The target is a Sel1 repeat protein from Neisseriaceae.

Target sequence: MTSEFHPFQQLLTRAKAGDAECFYAVAVCYTTAYGVAADNEQALYWYKKAWKHQHDSETAMAIARIYFHQHNTRNAVYWLEKAVDLGDACAAFEYVQHLMNKKKIKSDILLWQLLTKVVASPDISDEQRNQAFDMIKELSKQ

Starting minibinder sequence: SINIEELEKILEEIEKLIEENKDNMTEEIKKKIIEKFEKVIDMLEKSENERVREIAEVTKDEVEKIKDPTVKELESILVILKPIVEKAKRSQ

The two are predicted to dock like this:
């Protein structure tokens, strides 16, 4: 009958009590409106607490995607770079796509570095790897 | 200026080594392939073209992070190096 027994409320209670296992899940609830109204500021708060507890690329990417949705490119790129620094080749591929879409590419070297991370990774699909190879070929022509 | 024909020959040697050994890649063969990669990159770092030197340096930094490359990673490194050598060739 009431929402006080909703799984979100239990997660939130545990997270407020300092249970770090719940930080990421609470942030996802705020992002997806699961048991609570969507609230990107609350999602960012809890994702950043999860990040402080354990740096992982999934959390950094979740933060980056919120900032991209808000058109906050500077913060979005900051968190993309965090994921890339942790070795996330999928994040490197997303960063390449962002740079190519802006059409304000001032650093071919950054693109080359990111593309090398992508093609050298075992975690990238063959399709994404082939796309990265094609981009490297095009960059070499310039 | 750097010797493009030598670079291309080393790339062909790497490709042959990978193809001949991909089903049974020993540590001795990996080491030989890695040494050839290092030779190619070192030569590219001596290119008269500043862009080629910068690309070689960044490529070297990323390749050195791969501590125990798989066959697929070795193949990827080869595919990365080929367009750099082509760029060096066009600039001479």
């Amino acid at each position: 009958m009431t929402s006080e027994f909703h799984p979100f409320q239990q997660l939130l209670t545990r997270a407020k009590a300092g249970d770090a296992e719940c930080f990421y899940a609470v942030a996802v609830c705020y992002t997806t409106a699961y048991g609570v109204a969507a609230d990107n500021e609350q999602a960012l708060y809890w994702y950043k607490k999860a990040w402080k507890h354990q740096h992982d690329s999934e959390t950094a990417m979740a933060i980056a995607r919120i900032y991209f949705h808000q058109h906050n490119t500077r913060n979005a790129v900051y968190w993309l770079e965090k994921a890339v620094d942790l070795g996330d080749a999928c994040a490197a591929f997303e960063y390449v796509q962002h740079l190519m879409n802006k059409k304000k590419i001032k650093s071919d070297i950054l693109l080359w570095q990111l593309l090398t991370k992508v093609v050298a990774s075992p975690d990238i699909s063959d399709e994404q790897r082939n796309q990265a190879f094609d981009m490297i070929k095009e960059l070499s022509k310039q | 200026s750097i010797n493009i024909e030598e670079l291309e020959k080393i790339l062909e040697e790497i490709e042959k080594l990978i193809e001949e050994n991909k089903d049974n890649m020993t540590e001795e063969i990996k080491k030989k392939i890695i040494e050839k990669f290092e030779k190619v990159i070192d030569m590219l770092e001596k290119s008269e073209n500043e862009r080629v030197r910068e690309i070689a340096e960044v490529t070297k930094d990323e390749v050195e992070k791969i501590k125990d490359p798989t066959v697929k990673e070795l193949e990827s490194i080869l595919v990365i190096l080929k367009p750099i050598v082509e760029k060096a060739k066009r600039s001479q």

Every structure and binding outcome here is a computed prediction, and none has been measured.

Does swapping the binder's Val58 to Ile and Asp61 to Asn strengthen its hold on the target? No, predicted binding gets far weaker. Both sit on the binder's third helix, where Val58 rests against the target's Gln113 and Asp61 has no steady partner. The mutant cannot be placed reliably on the target, so its contacts offer no explanation. The starting design remains the incumbent, the best so far.

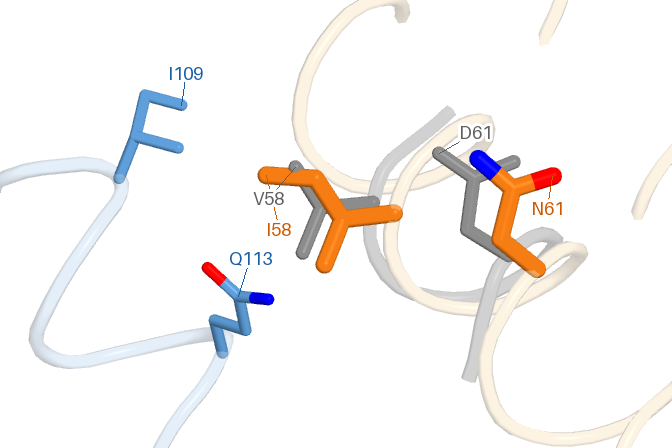
Val58 to Ile and Asp61 to Asn near the target's Ile109 and Gln113, with old side chains in gray, new ones in orange and target residues in blue. Only one of the repeated predictions is pictured each time, with dashes for its possible hydrogen bonds; only those that persist from model to model count as bonds in the text.

Do Glu20 to Asp and Val58 to Ile leave binding unchanged? No, predicted binding goes down steeply, again without a trustworthy bound structure. Glu20, on the binder's first helix, has no lasting contact with the target. Suspicion falls on Ile58, which both mutants share, but it has not been tested alone.

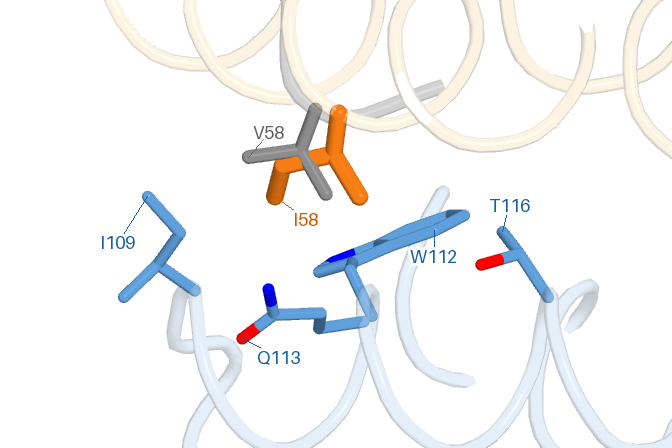
Val58 to Ile beside the target's Ile109, Trp112, Gln113 and Thr116.

Should we expect Arg51 to Leu and Glu73 to Asp to boost binding? No, expect a large decline. Arg51, on the third helix, leans on the target's Ile109, while Glu73, on the fourth, only grazes the target's Ala120 and Pro122. Leucine might seem a natural partner for isoleucine, but it gives up arginine's reach and charge. With no convincing placement for the mutant, we cannot say which swap does the harm.

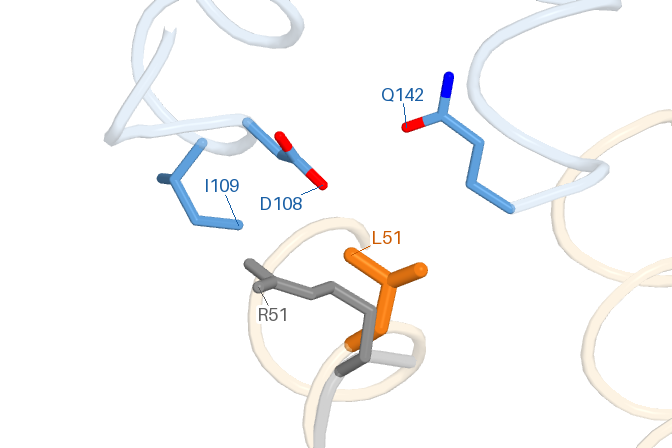
Arg51 to Leu, laid onto the earlier design's pose, near the target's Asp108, Ile109 and Gln142.

Could Glu38 to Lys and Arg51 to Ser weaken the interaction? Yes, it likely weakens a great deal, and no dependable complex emerges. Glu38, on the second helix, has no regular target partner. Position 51 is the likelier cause, since little serine offers neither a positive charge nor a long stem to lay against the target's Ile109.

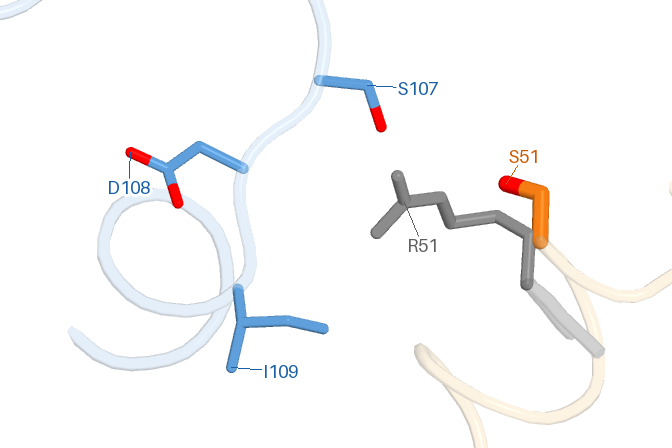
Arg51 to Ser near the target's Ser107, Asp108 and Ile109.

Do Glu15 to Lys and Lys46 to Gln strengthen the binder's grip? No, predicted binding stays roughly where it was. These positions, on the first and second helices, make no steady target contact before or after, which probably explains why their charges can change. The binder's Val58 slips off the target's Gln113 at no evident cost. The incumbent stays.

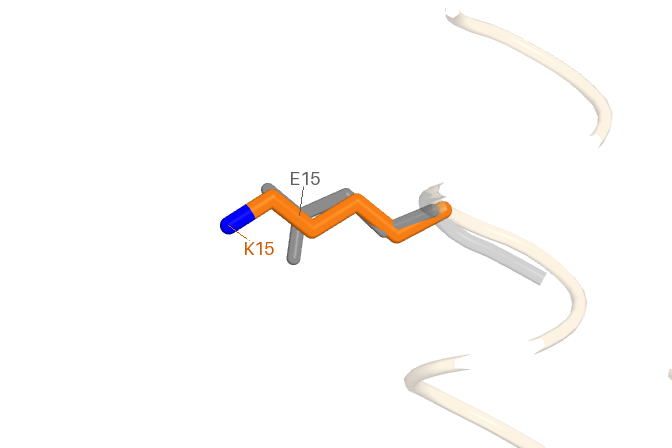
Glu15 to Lys, with no target residue close enough to be drawn.

Is binding unchanged by Glu73 to Tyr and Ser76 to Phe? No, it is predicted to fall sharply. In the incumbent, Ser76 on the fourth helix hydrogen-bonds to the backbone of the target's Val119. Phenylalanine cannot make that bond, and the new rings may crowd a close approach, though the mutant's position is too uncertain to show it.

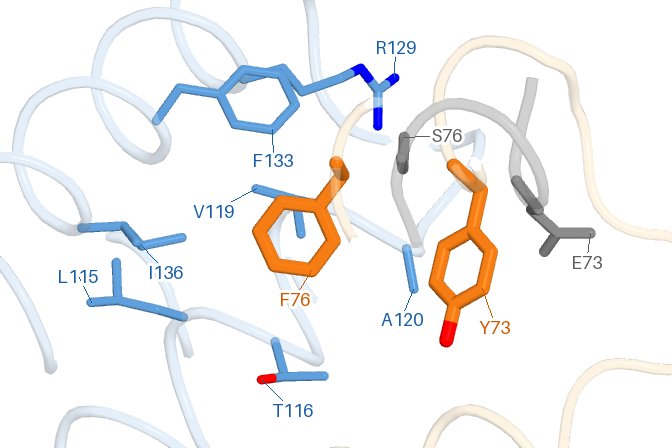
Ser76 to Phe and Glu73 to Tyr, with target residues including Val119, Ala120, Arg129 and Phe133.

Should we expect a boost from Arg51 to Tyr and Arg90 to Ala? No, expect a steep decline, with no reliable bound arrangement. Arg51 lies against the target's Ile109, and Arg90, late in the fourth helix, hydrogen-bonds to the backbone of the target's Ser140. Alanine's side chain cannot supply that bond, and tyrosine lacks arginine's charge, so either loss could matter.

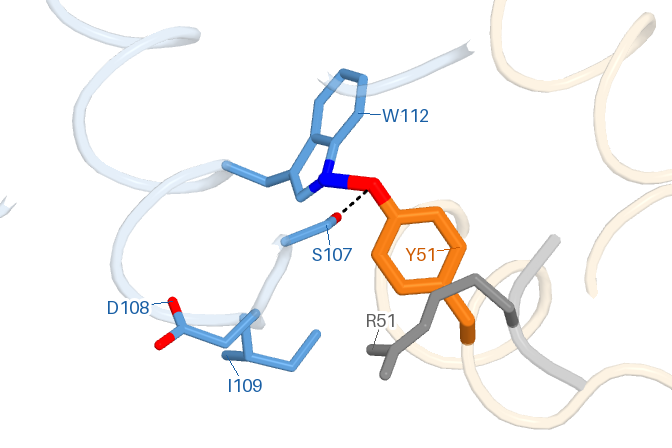
Arg51 to Tyr near the target's Ser107, Asp108, Ile109 and Trp112.

Could Glu54 to Gln and Glu62 to Asp weaken the interaction? Yes, the prediction is far weaker, and the mutant finds no clear seat. On the third helix, Glu54 touches the target's Ile109. Glu62 hydrogen-bonds to the target's Gln113, lies along Thr116 and forms a salt bridge with Lys117. Aspartate keeps the charge but is a carbon shorter, perhaps too short to serve those partners.

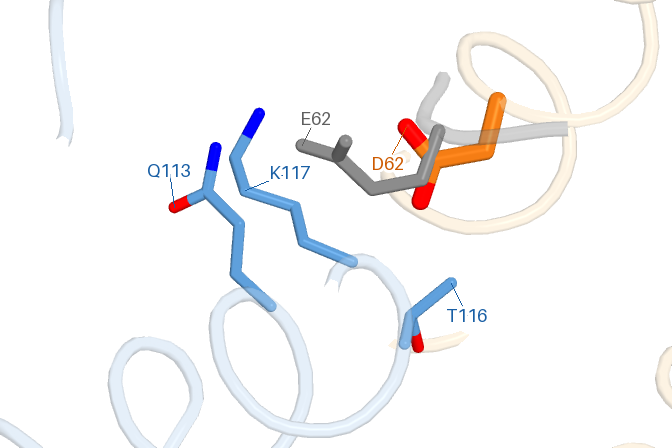
Glu62 to Asp beside the target's Gln113, Thr116 and Lys117.

Do Lys46 to Gln and Glu73 to Gln strengthen the hold? Yes, they strengthen predicted binding. Position 46 still has no steady partner. Where Glu73 only brushed the target, Gln73 hydrogen-bonds to the backbone of the target's Ala120. An amide can donate a hydrogen bond to a backbone carbonyl, which a charged carboxylate cannot. That is the probable source of the gain, although Gln73 is not tested alone. Both swaps go forward in the new incumbent.

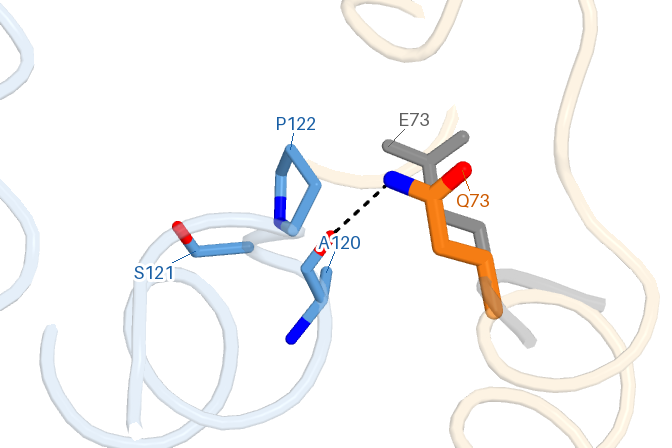
Glu73 to Gln beside the target's Ala120, Ser121 and Pro122.

Do Glu54 to Arg and Pro83 to Lys leave binding unchanged? No, predicted binding drops a long way. Glu54 meets the target's Ile109, and Pro83, on the fourth helix, nestles against the target's Trp112 and Ile136. Lysine would bring a charge into that greasy patch while arginine reverses the charge at 54. Either could hurt, and there is no credible complex to decide between them.

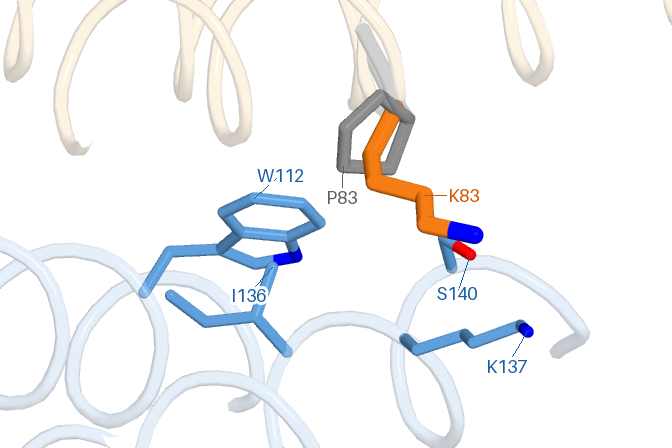
Pro83 to Lys, laid onto the earlier design's pose, near the target's Trp112, Ile136, Lys137 and Ser140.

Should we expect Ile55 to Leu and Glu62 to Arg to boost binding? No, expect a severe decline, with the bound position left in doubt. Leucine reshapes a third-helix side chain that touches the target's Trp112. Arginine seems the more disruptive change, because it puts a positive charge where Glu62 paired with the target's positive Lys117.

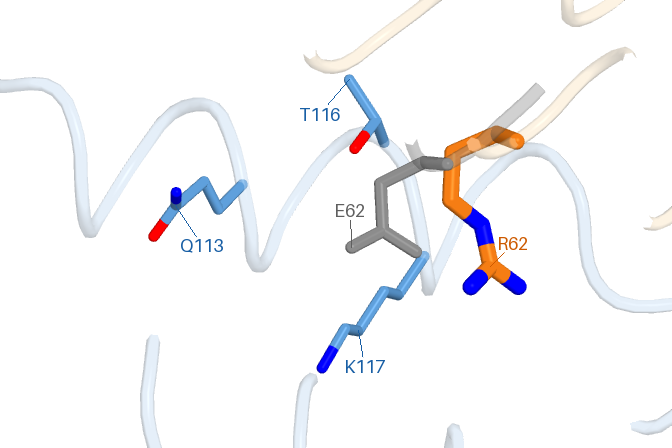
Glu62 to Arg near the target's Gln113, Thr116 and Lys117.

Could Ile80 to Leu and Pro83 to Ile weaken the interaction? Unlikely; they are predicted to strengthen it. Ile80 touched the target's Thr116 and Val119, whereas Leu80 keeps Thr116 and reaches Trp112 and Ile136. Position 83 keeps the target's Ile136 and trades Trp112 for Lys137. Along the same helix, the binder's Lys72, Gln73 and Lys87 settle against the target's Arg129, Pro122 and Ser140, respectively.

These nonpolar side chains plausibly fit the patch better, and removing proline may steady the helix. The credit belongs to the pair, and this mutant becomes the incumbent.

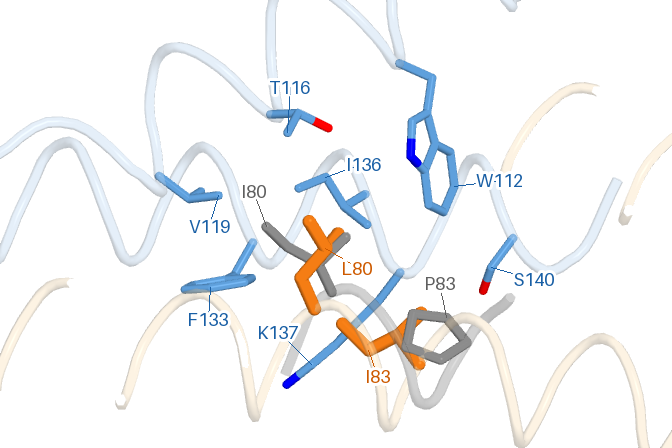
Ile80 to Leu and Pro83 to Ile, with target residues including Trp112, Thr116, Val119, Ile136 and Lys137.

Do Ile55 to Leu and Glu62 to Gln strengthen the hold? No, predicted binding gets weaker. Leu55 still touches the target's Trp112, but the binder's Leu80 and Ile84 lose that ring, and Glu54 leaves the target's Ile109. Gln62 stays against the target's Thr116 and Lys117 without the salt bridge or the hydrogen bond to Gln113. The amide that seems to suit position 73 apparently cannot replace a charge here.

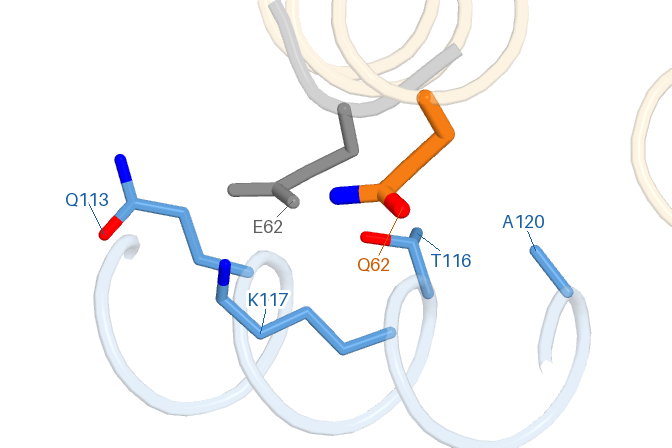
Glu62 to Gln beside the target's Gln113, Thr116, Lys117 and Ala120.

Do Glu62 to Gln and Ser76 to Phe leave binding as it is? No, predicted binding goes far down. Gln62 again lacks glutamate's polar links. Phe76 lies against the target's Arg129 and Phe133 but forfeits the hydrogen bond to Val119, and the binder's Lys72 loses its salt bridge with the target's Asp126. The fall exceeds that of the previous Gln62 mutant, suggesting that the ring adds damage of its own.

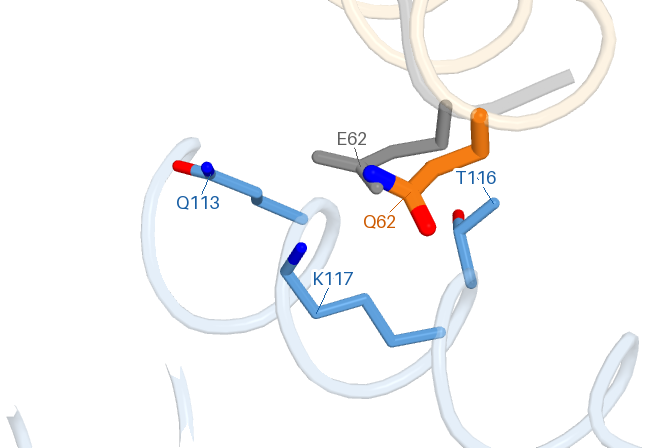
Glu62 to Gln near the target's Gln113, Thr116 and Lys117.

Is a boost to be expected from Ile55 to Met and Glu62 to Leu? No, expect a large decline. Met55 keeps contact with the target's Trp112, though the binder's Leu80 and Ile84 lose it. Leu62 touches only the target's Ala120, abandoning Gln113, Thr116 and Lys117. A hydrocarbon side chain has no way to pair with lysine's charge, which probably accounts for part of the loss.

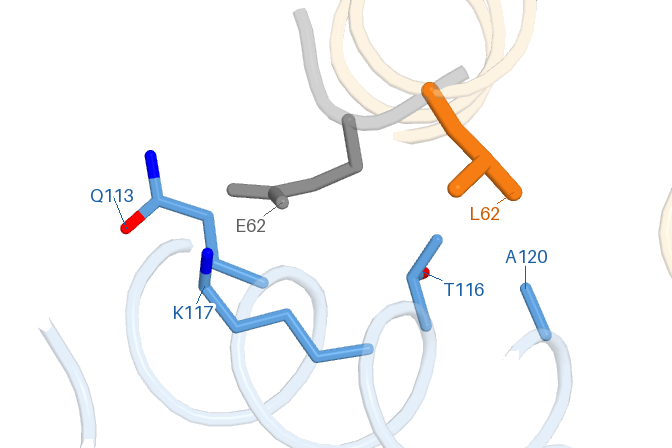
Glu62 to Leu beside the target's Gln113, Thr116, Lys117 and Ala120.

Could Arg51 to Leu and Glu62 to Ile weaken the interaction? Yes, it likely becomes much weaker. In this incumbent, Arg51 forms a salt bridge with the target's Asp108; Leu51 rests on Ile109 and Trp112 instead. Ile62 touches the target's Thr116, Lys117 and Ala120 but makes no polar bond. Nonpolar contacts also shift elsewhere, with the binder's Leu80 losing the target's Trp112 and Ile136. The new packing apparently cannot repay the lost charge pairs.

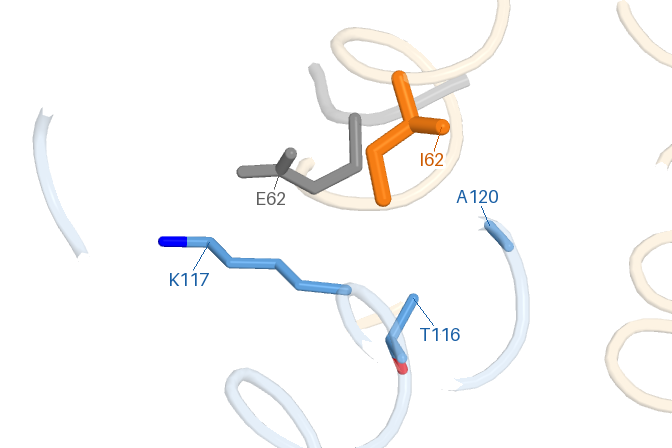
Glu62 to Ile, with the old binder laid onto the new pose, near the target's Thr116, Lys117 and Ala120.

Do Ile55 to Pro and Val58 to Ile strengthen the grip? No, predicted binding stays about level, and the incumbent stands. Pro55 still meets the target's Trp112, despite proline's tendency to disturb helices. Ile58 keeps the target's Gln113 and exchanges Ile109 for Trp112 and Thr116, perhaps offsetting Leu80's lost contact with Trp112. Glu62 lets go of Gln113 but keeps its salt bridge, hinting that the charge pair matters more. Ile58 can evidently be accommodated here, so its bulk is no sure explanation for the earlier losses.

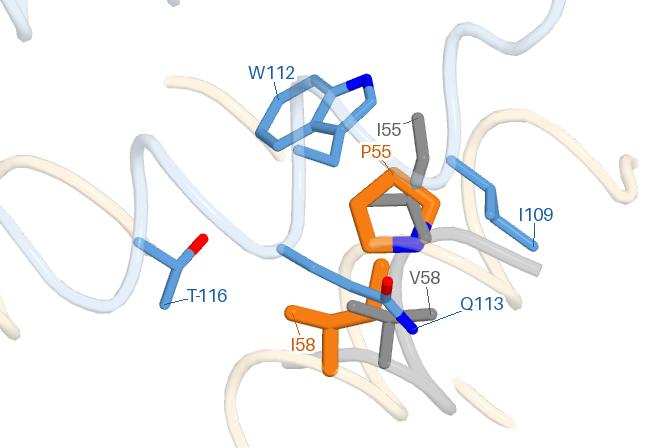
Val58 to Ile and Ile55 to Pro beside the target's Ile109, Trp112, Gln113 and Thr116.

Do Ser76 to Ile and Leu80 to Trp leave binding unchanged? No, predicted binding plunges, and the mutant cannot be positioned with confidence. Isoleucine lacks the hydroxyl that bonds to the target's Val119. Tryptophan may be too large for the space Leu80 fills among the target's Trp112, Thr116 and Ile136.

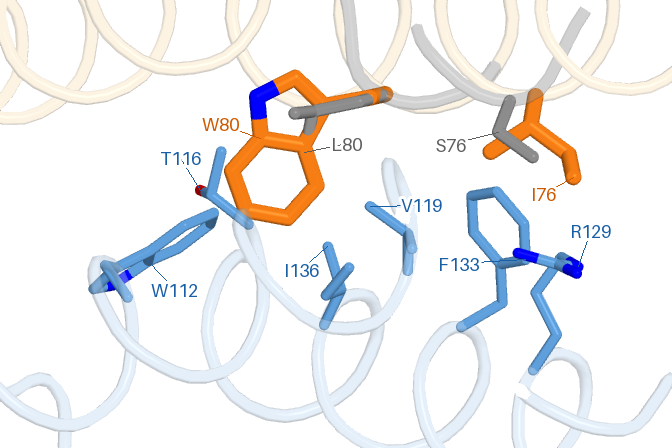
Leu80 to Trp and Ser76 to Ile, with target residues including Trp112, Thr116, Val119, Phe133 and Ile136.

Should we expect Glu62 to Tyr and Leu80 to Ala to boost binding? No, expect a heavy decline, with no trustworthy complex to inspect. Tyrosine cannot form the salt bridge with the target's Lys117, and alanine would probably leave a hollow beside the target's Trp112 and Ile136.

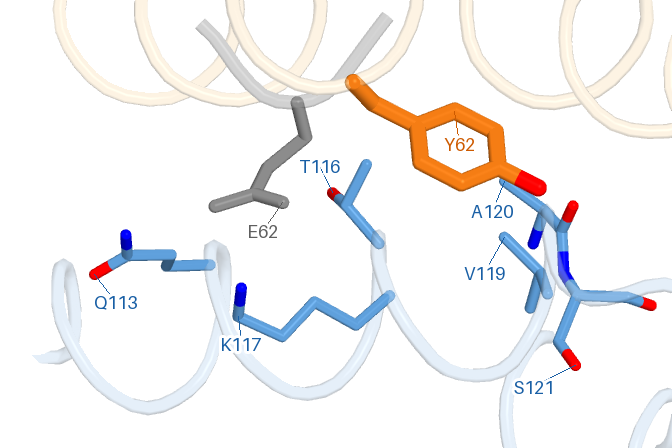
Glu62 to Tyr, laid onto the earlier design's pose, with target residues including Gln113, Thr116 and Lys117.

The best design overall carries Lys46 to Gln, Glu73 to Gln, Ile80 to Leu and Pro83 to Ile. It is predicted to bind far better than the start, with a confidently modelled interface.

Final sequence: SINIEELEKILEEIEKLIEENKDNMTEEIKKKIIEKFEKVIDMLEQSENERVREIAEVTKDEVEKIKDPTVKQLESILVLLKIIVEKAKRSQ

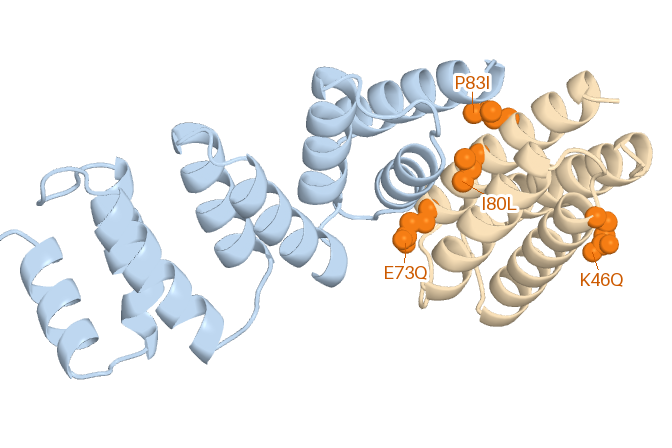
The whole final complex, with the target in pale blue, the binder in pale orange and the side chains that differ from the start as orange spheres.

So what does this target want? The predictions favor a binder whose third and fourth helices cover the target's Ile109, Trp112, Phe133 and Ile136 with medium-sized nonpolar side chains. Leu80 and Ile83 are the preferred pair, supported by Ile55, Val58, Val79 and Ile84.

Around that core, they favor well-matched polar groups: Arg51 for the target's Asp108, Glu62 for its Lys117, and small Ser76 and amide-bearing Gln73 for its backbone at Val119 and Ala120. The binder's Thr59 bonds to the target's Trp112, Lys72 pairs with Asp126, and Lys87 and Arg90 reach the backbone at Ser140, although their individual worth is untested.

The predictions discourage replacing Arg51 or Glu62, adding bulk at 76, putting a very large or very small side chain at 80, and placing lysine at 83. Because every swap came with a partner, these preferences are inferences, firmest at 51, 62 and 76, where different replacements repeatedly accompany weaker predicted binding.